Supplementary note: residue substitutions in a 90-residue minibinder against a NUDIX hydrolase from Rhodocyclales

The surface covered by the binder belongs to a putative NUDIX hydrolase from Rhodocyclales, and it mixes three kinds of chemistry: a cluster of acidic residues, an exposed aromatic patch and a stretch rich in basic side chains. The sequence used may be one domain of the protein. All structures and binding outcomes here are computed, plausible estimates from a prediction model, and none is measured.

Target sequence: MTATQLSCGLLVINELGELLVGHSTGSRHWDLPKGLIEEAEDPANCALREAREEFGLMFGPEQLVDLGRHAYYRGKDLHLFTVRTSSAETRPDQCRCTSYFDHYATGKRVPEIDGFAWADDVQLDGWLAKNMRRLLLENGLLARARILAGIGQ

Starting binder sequence: MKKKKRESYDDEELEEQLDEMEDQPPPVRTLAHRLLKVFMKADDDDDDTDDDGLDEEFYKLMRELRSKLPDDDERMFAYLNYLERRWRRR

Here is the predicted structure of the unmutated complex.
């Protein structure tokens, strides 16, 4: 019997339709705020918690639009939400990751996310890991999220 | 478009960690090599074949490696914890 894990995440979209992403420390890839759902946690609260811990973002549940649960890769689903913000209200240089791990060689505490940026589709095509690129770009979930967030309307 | 220095940096760290694992006893070295192959396959942006079974293989290998390392090998456990964090991010 295979157990499917669930992670929850947040697509933060600004007035230009750009997506807020964070650089995964030690990786070449950029990602959404996301992580595994905890016991007894609902998906919206999971997405908000990960946004606070990984990006320092403080959105409320009323701001979220539910994008649903999607297959991500075998054994893992993502439940995603989107929120509209503005580039003035949400600034990458004010984002902060408070989720840490110990660097294996130095023992120093290192944040899980060590950089933040607004990214357009050209940047996302090069920056996202292959399964996230497929979900958001190739399968069109980001375009749907922009519509539901009211971008271009 | 600008070339990304992150890719070069990640490759160097991984090569250093592989060198350390090559000095391990054969059972650990074999498991570490398999773990790296799983990691590289999942991280291959040009490979659009499915990731079928990679998650199960990764965690199986992680459990086996942790069980074979001496309890006081803090550097190697920290390295495995680091790899697991990277795996969870993908």
């Amino acid at each position: 019997m295979t157990a499917t894990q669930l992670s929850c995440g947040l697509l933060v979209i600004n007035e230009l339709g750009e997506l807020l992403v964070g650089h995964s420390t030690g990786s070449r890839h950029w990602d959404l705020p996301k992580g595994l759902i905890e016991e007894a946690e609902d998906p919206a609260n999971c997405a908000l918690r990960e946004a606070r811990e990984e990006f320092g973002l403080m959105f409320g549940p009323e701001q979220l639009v539910d994008l649903g649960r999607h297959a991500y890769y075998r054994g893992k689903d993502l439940h995603l939400f989107t929120v509209r913000t503005s580039s003035a209200e949400t600034r990458p240089d004010q984002c902060r990751c408070t989720s840490y791990f110990d660097h294996y060689a130095t023992g120093k505490r290192v944040p899980e996310i060590d950089g933040f940026a607004w990214a357009d589709d050209v940047q996302l095509d090069g920056w996202l890991a292959k399964n996230m690129r497929r979900l958001l770009l190739e399968n069109g979930l980001l375009a749907r999220a922009r519509i539901l967030a009211g971008i271009g309307q | 478009m600008k070339k990304k220095k992150r890719e070069s940096y990640d490759d160097e760290e991984l090569e250093e960690q592989l060198d350390e694992m090559e000095d391990q006893p054969p059972p650990v070295r074999t498991l570490a090599h398999r773990l790296l192959k799983v990691f590289m396959k999942a991280d291959d942006d040009d490979d659009d074949t499915d990731d079928d079974g990679l998650d199960e293989e990764f965690y199986k290998l992680m459990r086996e490696l942790r069980s074979k390392l001496p309890d006081d090998d803090e550097r190697m456990f920290a390295y495995l914890n680091y790899l697991e964090r990277r795996w969870r991010r993908r």

On the target, the acidic cluster is D31, E54 and E112, with K34 close by. The aromatic patch centers on F101, H103 and Y104, and the basic stretch includes R74, K130 and R133. The model finds no dependable placement for the starting binder, so its contacts cannot be described. Each round below applies its substitutions to the running best, the most favorably predicted design so far.

Round 1 combines Y79F and R85K, both in binder helix 4. What the old residues touch is unknown. The new design is expected to be a much stronger binder, and both substitutions carry forward. K85 now packs against target F101 and E112 and forms a salt bridge with E112, while F79 only grazes Y104. Opposite charges plausibly favor K85, but arginine is also positive, so the contacts do not explain the gain.

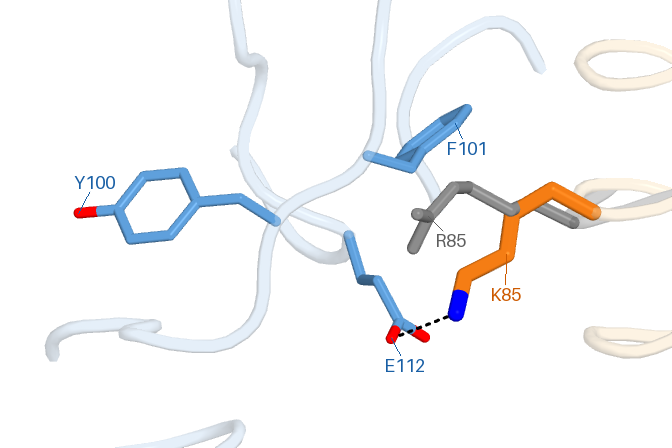
Close-up of R85K, with the old side chain in gray, the new one in orange and target residues Y100, F101 and E112 in blue. These views use one predicted model apiece and draw its polar contacts as dashes; the text counts only contacts that most of the models share.

Round 2 tests D47E, in a loop, with E56R, in helix 3. In the running best, D47 makes marginal contact with target K130, and E56 forms a salt bridge with target R74. Predicted affinity is far lower, and the running best is unchanged. The model no longer settles on a placement. R56 would bring a positive charge toward the positive R74, a likely source of repulsion.

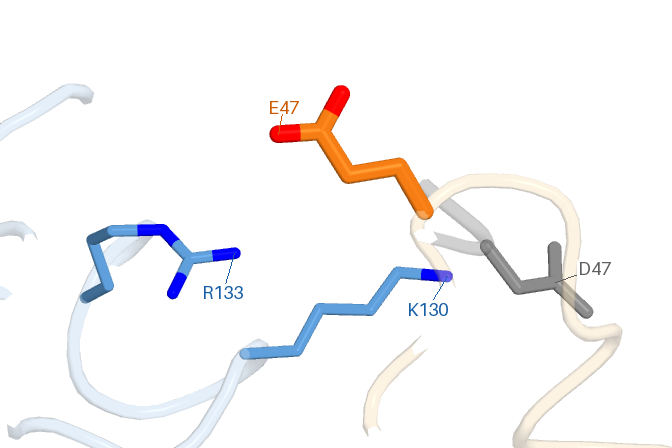
Close-up of D47E, with target residues K130 and R133.

Round 3 joins S8I, K85H and R89W. S8 lightly touches target S27, and K85 pairs with E112. R89 forms salt bridges with target D31, E54 and E112; its side chain also hydrogen-bonds to the backbone of L32, and its own backbone bonds to K34. The triple variant is expected to be a far weaker binder, so none of it is kept. Its pose is unreliable. Histidine is a less dependable positive charge than lysine, which may weaken the pairing with E112.

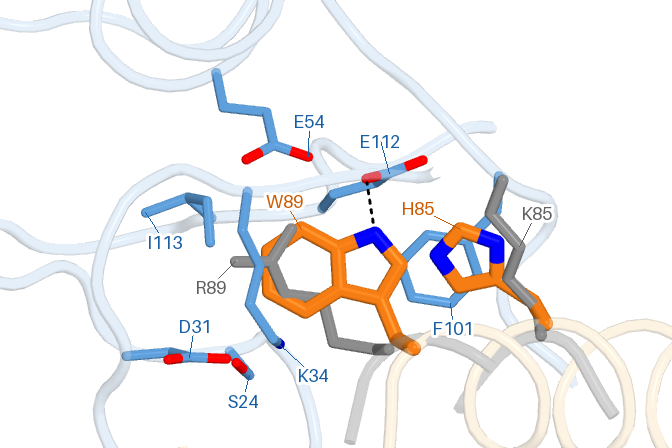
Close-up of R89W and K85H, with target residues S24, D31, K34, E54, F101, E112 and I113.

Round 4 brings K5T, Q17H and D55W. K5 has no steady target contact, Q17 packs against target Y104, and D55 packs against target Y73. The combination is expected to be a stronger binder, and all three substitutions join the running best. H17 reaches both Y104 and A105, W55 stays on Y73, and D43 loses a hydrogen bond to H29. The aromatic ring of H17 may suit Y104, though the round cannot say which substitution matters.

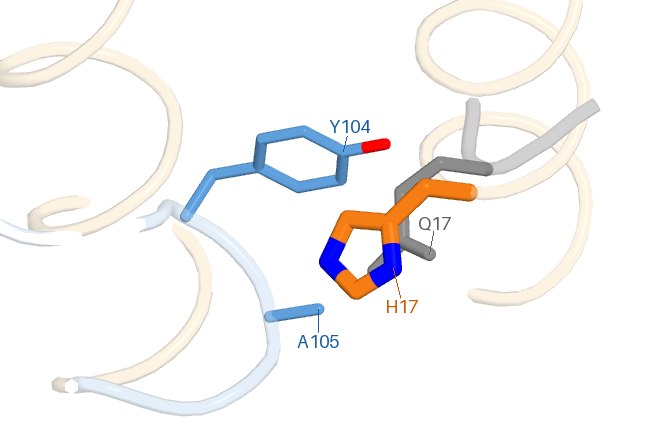
Close-up of Q17H, with target residues Y104 and A105.

Round 5 makes S8Q, L14M and K85Q. S8 brushes target H23, G26 and S27, L14 packs against Y104, and K85 holds its salt bridge with E112. Predicted affinity is far lower; the running best stands. Q85 still packs against F101 but loses E112, and neither Q8 nor M14 keeps a steady contact. Glutamine has no charge to offer E112, one probable contributor among three.

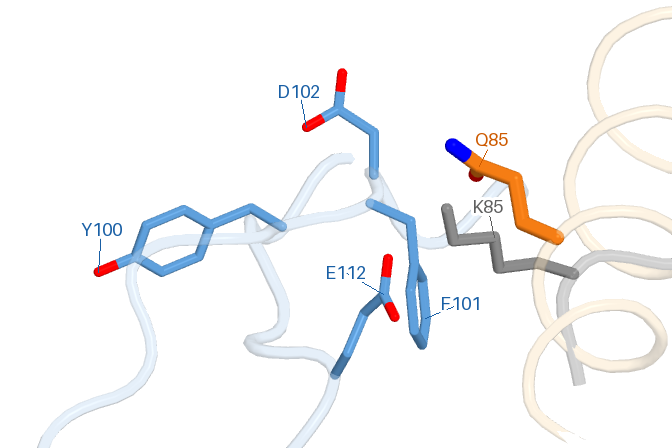
Close-up of K85Q, with target residues Y100, F101, D102 and E112.

Round 6 pairs K3T and D52E with R89Q. K3 touches nothing steadily, D52 packs against target R74, and R89 sits in the acidic cluster with the salt bridges described above. Predicted affinity is about level with the running best, which is retained. Q89 loses those salt bridges but keeps its backbone bond to K34 and packs against E112. E52 gains a salt bridge with R74, which may offset part of the loss.

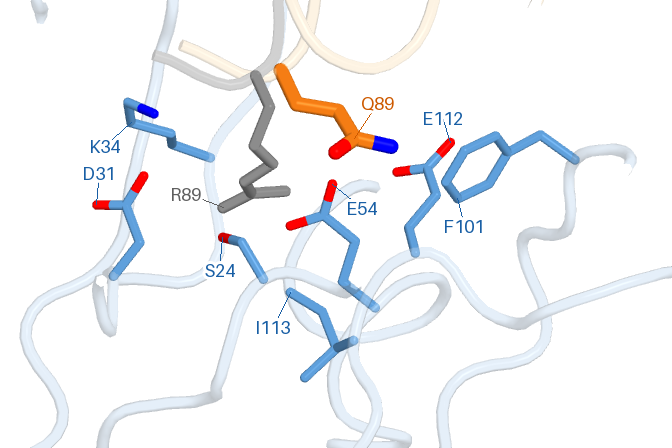
Close-up of R89Q, with target residues S24, D31, K34, E54, F101, E112 and I113.

Round 7 introduces D43T, K85E and R89N. D43 packs against target H29, K85 pairs with E112, and R89 pairs with D31, E54 and E112. The outcome is a far weaker predicted binder, and nothing carries forward. No trustworthy contacts remain to be read. E85 would set a negative charge against the negative E112, a likely penalty, although the other two changes may share the blame.

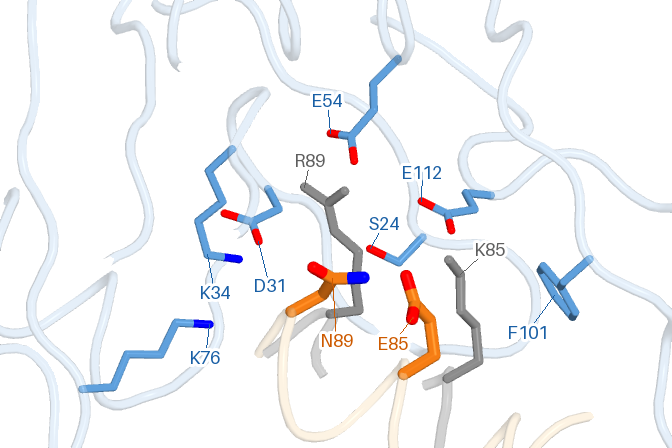
Close-up of R89N and K85E, with target residues S24, D31, K34, E54, K76, F101 and E112.

Round 8 applies D10H, Y82W and R89S. D10 packs against target G26 and bonds to it backbone to backbone; Y82 packs against F101, H103 and Y104; R89 holds the acidic cluster. Predicted affinity falls far below that of the running best, which stays. The pose shifts, H10 loses steady contact, and W82 leaves F101 while its side chain bonds to the backbone of D102. S89 only grazes D31, K34 and E112, probably because serine is short and uncharged.

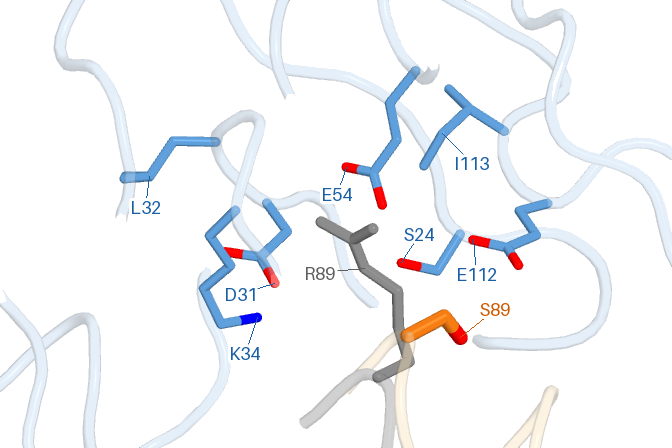
Close-up of R89S, with target residues S24, D31, L32, K34, E54, E112 and I113.

Round 9 tries L14R, D51V and D52L. L14 packs against target Y104, D51 forms a salt bridge with K130 and a hydrogen bond to N131, and D52 packs against R74. This design is expected to be a far weaker binder and is not adopted. The binder shifts: R14 has no steady contact, V51 packs only against N131, L52 touches Y73 and R74, and D10 loses G26. Valine cannot pair with the positive K130, which may contribute.

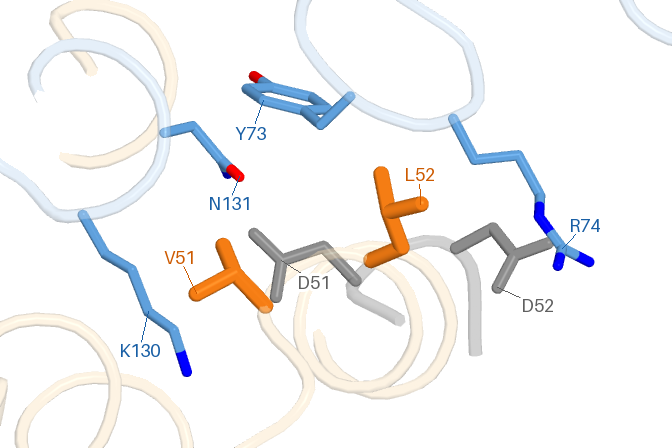
Close-up of D52L and D51V, with target residues Y73, R74, K130 and N131.

Round 10 is a pair, D52N and Y82F. D52 packs against target R74, and Y82 against F101, H103 and Y104. Predicted affinity is much lower, leaving the running best in place. N52 stays on R74 and its side chain bonds to the backbone there, while F82 keeps F101 and Y104 but loses H103. The pose moves, with Y9 leaving R28 and D10 losing G26. These contacts do not fully explain so large a drop.

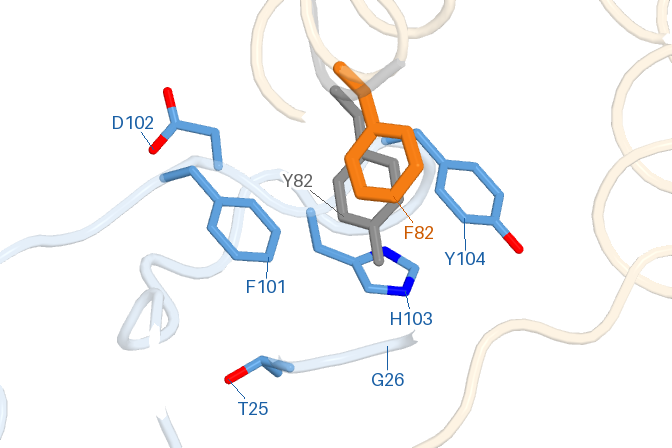
Close-up of Y82F, with target residues T25, G26, F101, D102, H103 and Y104.

Round 11 couples D45N with R86A. D45 lightly touches target H29 and R133. R86 packs against G26, S27 and F101, and its side chain hydrogen-bonds to the backbone of G26. The pair is expected to bind far more weakly, and the running best does not change. The predicted placement becomes unreliable. Alanine is too small and nonpolar to replace what R86 does, a reasonable partial explanation.

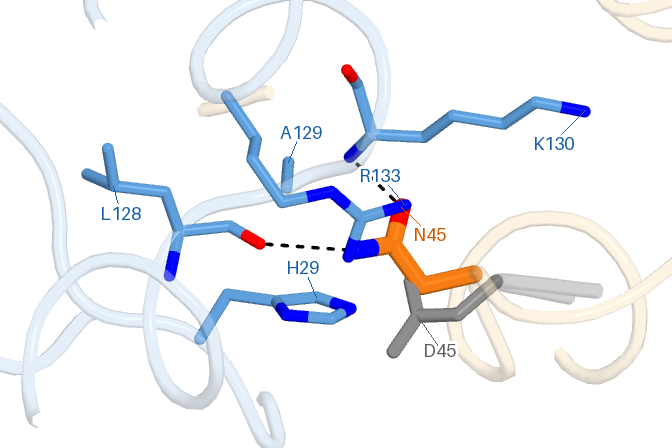
Close-up of D45N, with target residues H29, L128, A129, K130 and R133.

Round 12 sets E13R beside R86G and R89M. E13 grazes target Y104, R86 holds G26, S27 and F101, and R89 occupies the acidic cluster. Predicted affinity is far lower, and the substitutions are dropped. No firm contacts can be assigned. Glycine has no side chain to take over from R86, which probably hurts, but the share of each change is unknown.

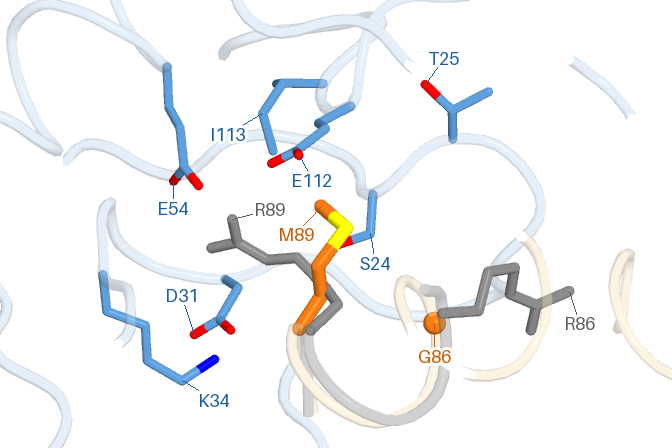
Close-up of R89M and R86G, with target residues S24, T25, D31, K34, E54, E112 and I113.

Round 13 contains D10G, R86Y and R90D. D10 meets target G26, R86 bonds to the backbone of G26 and packs around it, and R90 uses its own backbone to bond to K34 and K76. The result is a far weaker expected binder; the running best remains. The model again offers no credible placement. Tyrosine lacks the positive charge and flexible length of arginine, a possible factor at position 86.

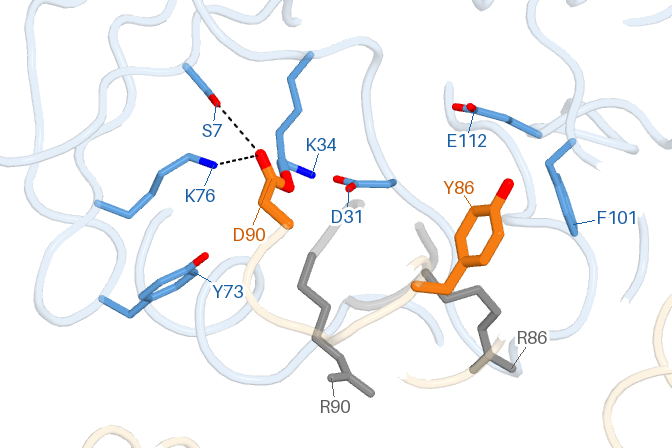
Close-up of R90D and R86Y, with target residues S7, D31, K34, Y73, K76, F101 and E112.

Round 14 assembles E13A, W55D and A78R. E13 and A78 each make only slight contact with target Y104, and W55 packs against Y73. Predicted affinity is higher, and all three substitutions enter the running best, returning position 55 to its starting residue. R78 now packs against H103, Y104 and G107, while D55 still rests on Y73 and A13 still grazes Y104. The longer side chain of R78 plausibly adds contact, though its effect is not isolated.

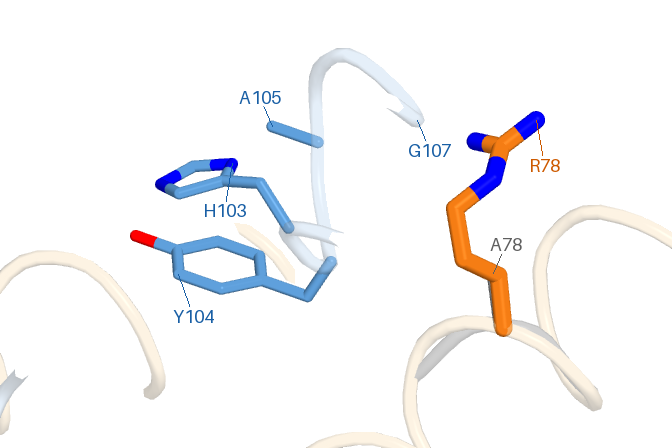
Close-up of A78R, with target residues H103, Y104, A105 and G107.

Round 15 examines M1Q, D47E and D55E. M1 has no steady contact, D47 grazes target K130, and D55 packs against Y73. Predicted affinity is essentially unchanged, so the running best is kept. E47 packs against K130 and forms a salt bridge with R133, but lies near the like-charged E138. E55 barely meets Y73, and F79 loses Y104. Gains and losses may roughly cancel.

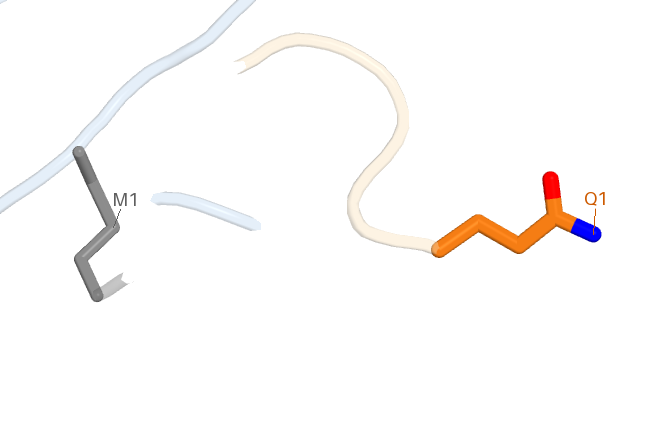
Close-up of M1Q, with the old binder laid onto the new pose; no target residue is close enough to be drawn.

Round 16 makes S8T, Y82D and R89E. The backbone of S8 bonds to target H23, Y82 packs against F101, H103 and Y104, and R89 pairs with D31, E54 and E112. The variant is expected to be a far weaker binder, and the running best holds. Its placement is not reliable. E89 would put a negative charge among three acidic residues, so repulsion is a likely contributor.

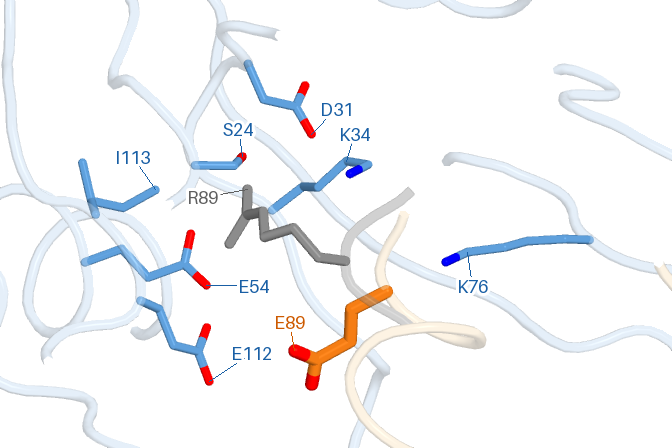
Close-up of R89E, with target residues S24, D31, K34, E54, K76, E112 and I113.

Round 17 merges M1L, D55I and R86L. M1 touches nothing steadily, D55 packs against target Y73, and R86 holds G26, S27 and F101. Predicted affinity is lower, by a clear but not extreme margin, and the running best is unaltered. I55 stays on Y73. L86 still packs against G26 and F101 but loses S27 and the bond to the G26 backbone, which a nonpolar leucine side chain cannot make. That loss probably matters.

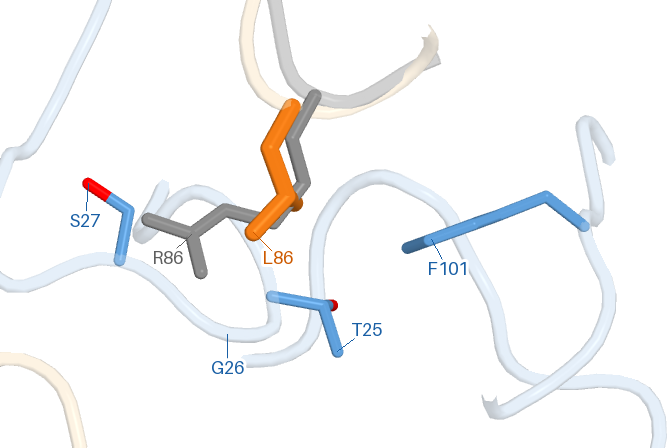
Close-up of R86L, with target residues T25, G26, S27 and F101.

Round 18 groups Y9T, H17I and R78Q. Y9 packs against target S27 and R28, H17 against Y104 and A105, and R78 against H103, Y104 and G107. Predicted affinity is far lower, and none of the three is retained. The pose is no longer dependable. Threonine and isoleucine both lack the aromatic rings they replace, which may cost contact, but the three effects cannot be separated.

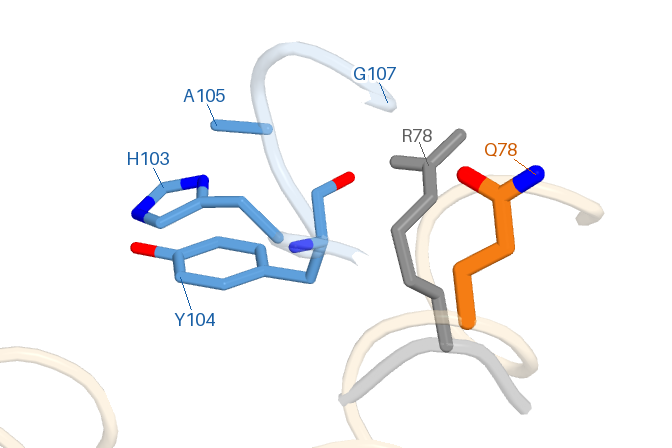
Close-up of R78Q, with target residues H103, Y104, A105 and G107.

The best design overall is therefore the one from round 14. It differs from the start by K5T, E13A, Q17H, A78R, Y79F and R85K, and is expected to be a much stronger binder than the start.

Final binder sequence: MKKKTRESYDDEALEEHLDEMEDQPPPVRTLAHRLLKVFMKADDDDDDTDDDGLDEEFYKLMRELRSKLPDDDERMFRFLNYLEKRWRRR

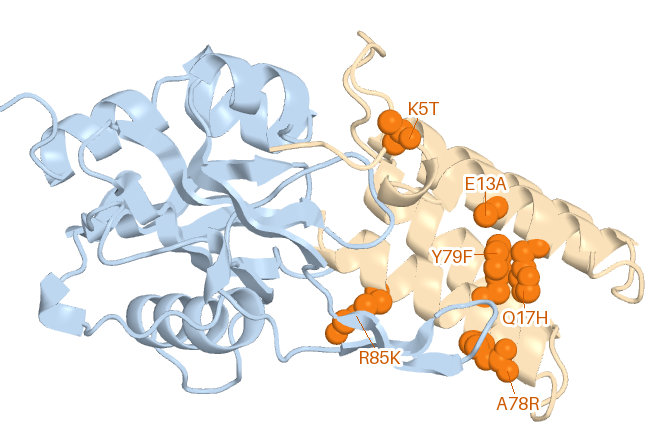
The whole final complex, with the target in pale blue, the binder in pale orange and the side chains that differ from the start as orange spheres.

The predictions favor a binder whose helix 4 carries most of the interface. Position 85 favors lysine, facing target E112; histidine, glutamine and glutamate appear only in much weaker predicted designs, always with other changes. Position 89 favors arginine among D31, E54 and E112. Glutamine is tolerated in one combination, whereas tryptophan, asparagine, serine, methionine and glutamate all accompany large predicted losses. Position 86 favors arginine, which packs against F101 and bonds to the G26 backbone; leucine, alanine, glycine and tyrosine all come with losses. Tyrosine at 82 suits the patch of F101, H103 and Y104, and arginine at 78 extends it.

Helix 1 and the loop before it add Y9 on S27 and R28, D10 at G26, and L14 and H17 on Y104. Near the basic stretch, acidic side chains fit best: D51 pairs with K130, and aspartate or glutamate at 52 can pair with R74. Position 55 is more permissive, and positions 1, 3 and 5 make no steady contact. The main things to avoid are negative charge facing the acidic cluster, positive charge facing R74, and small side chains where arginine reaches G26. Because every round combines substitutions, these remain preferences of the model, not isolated effects.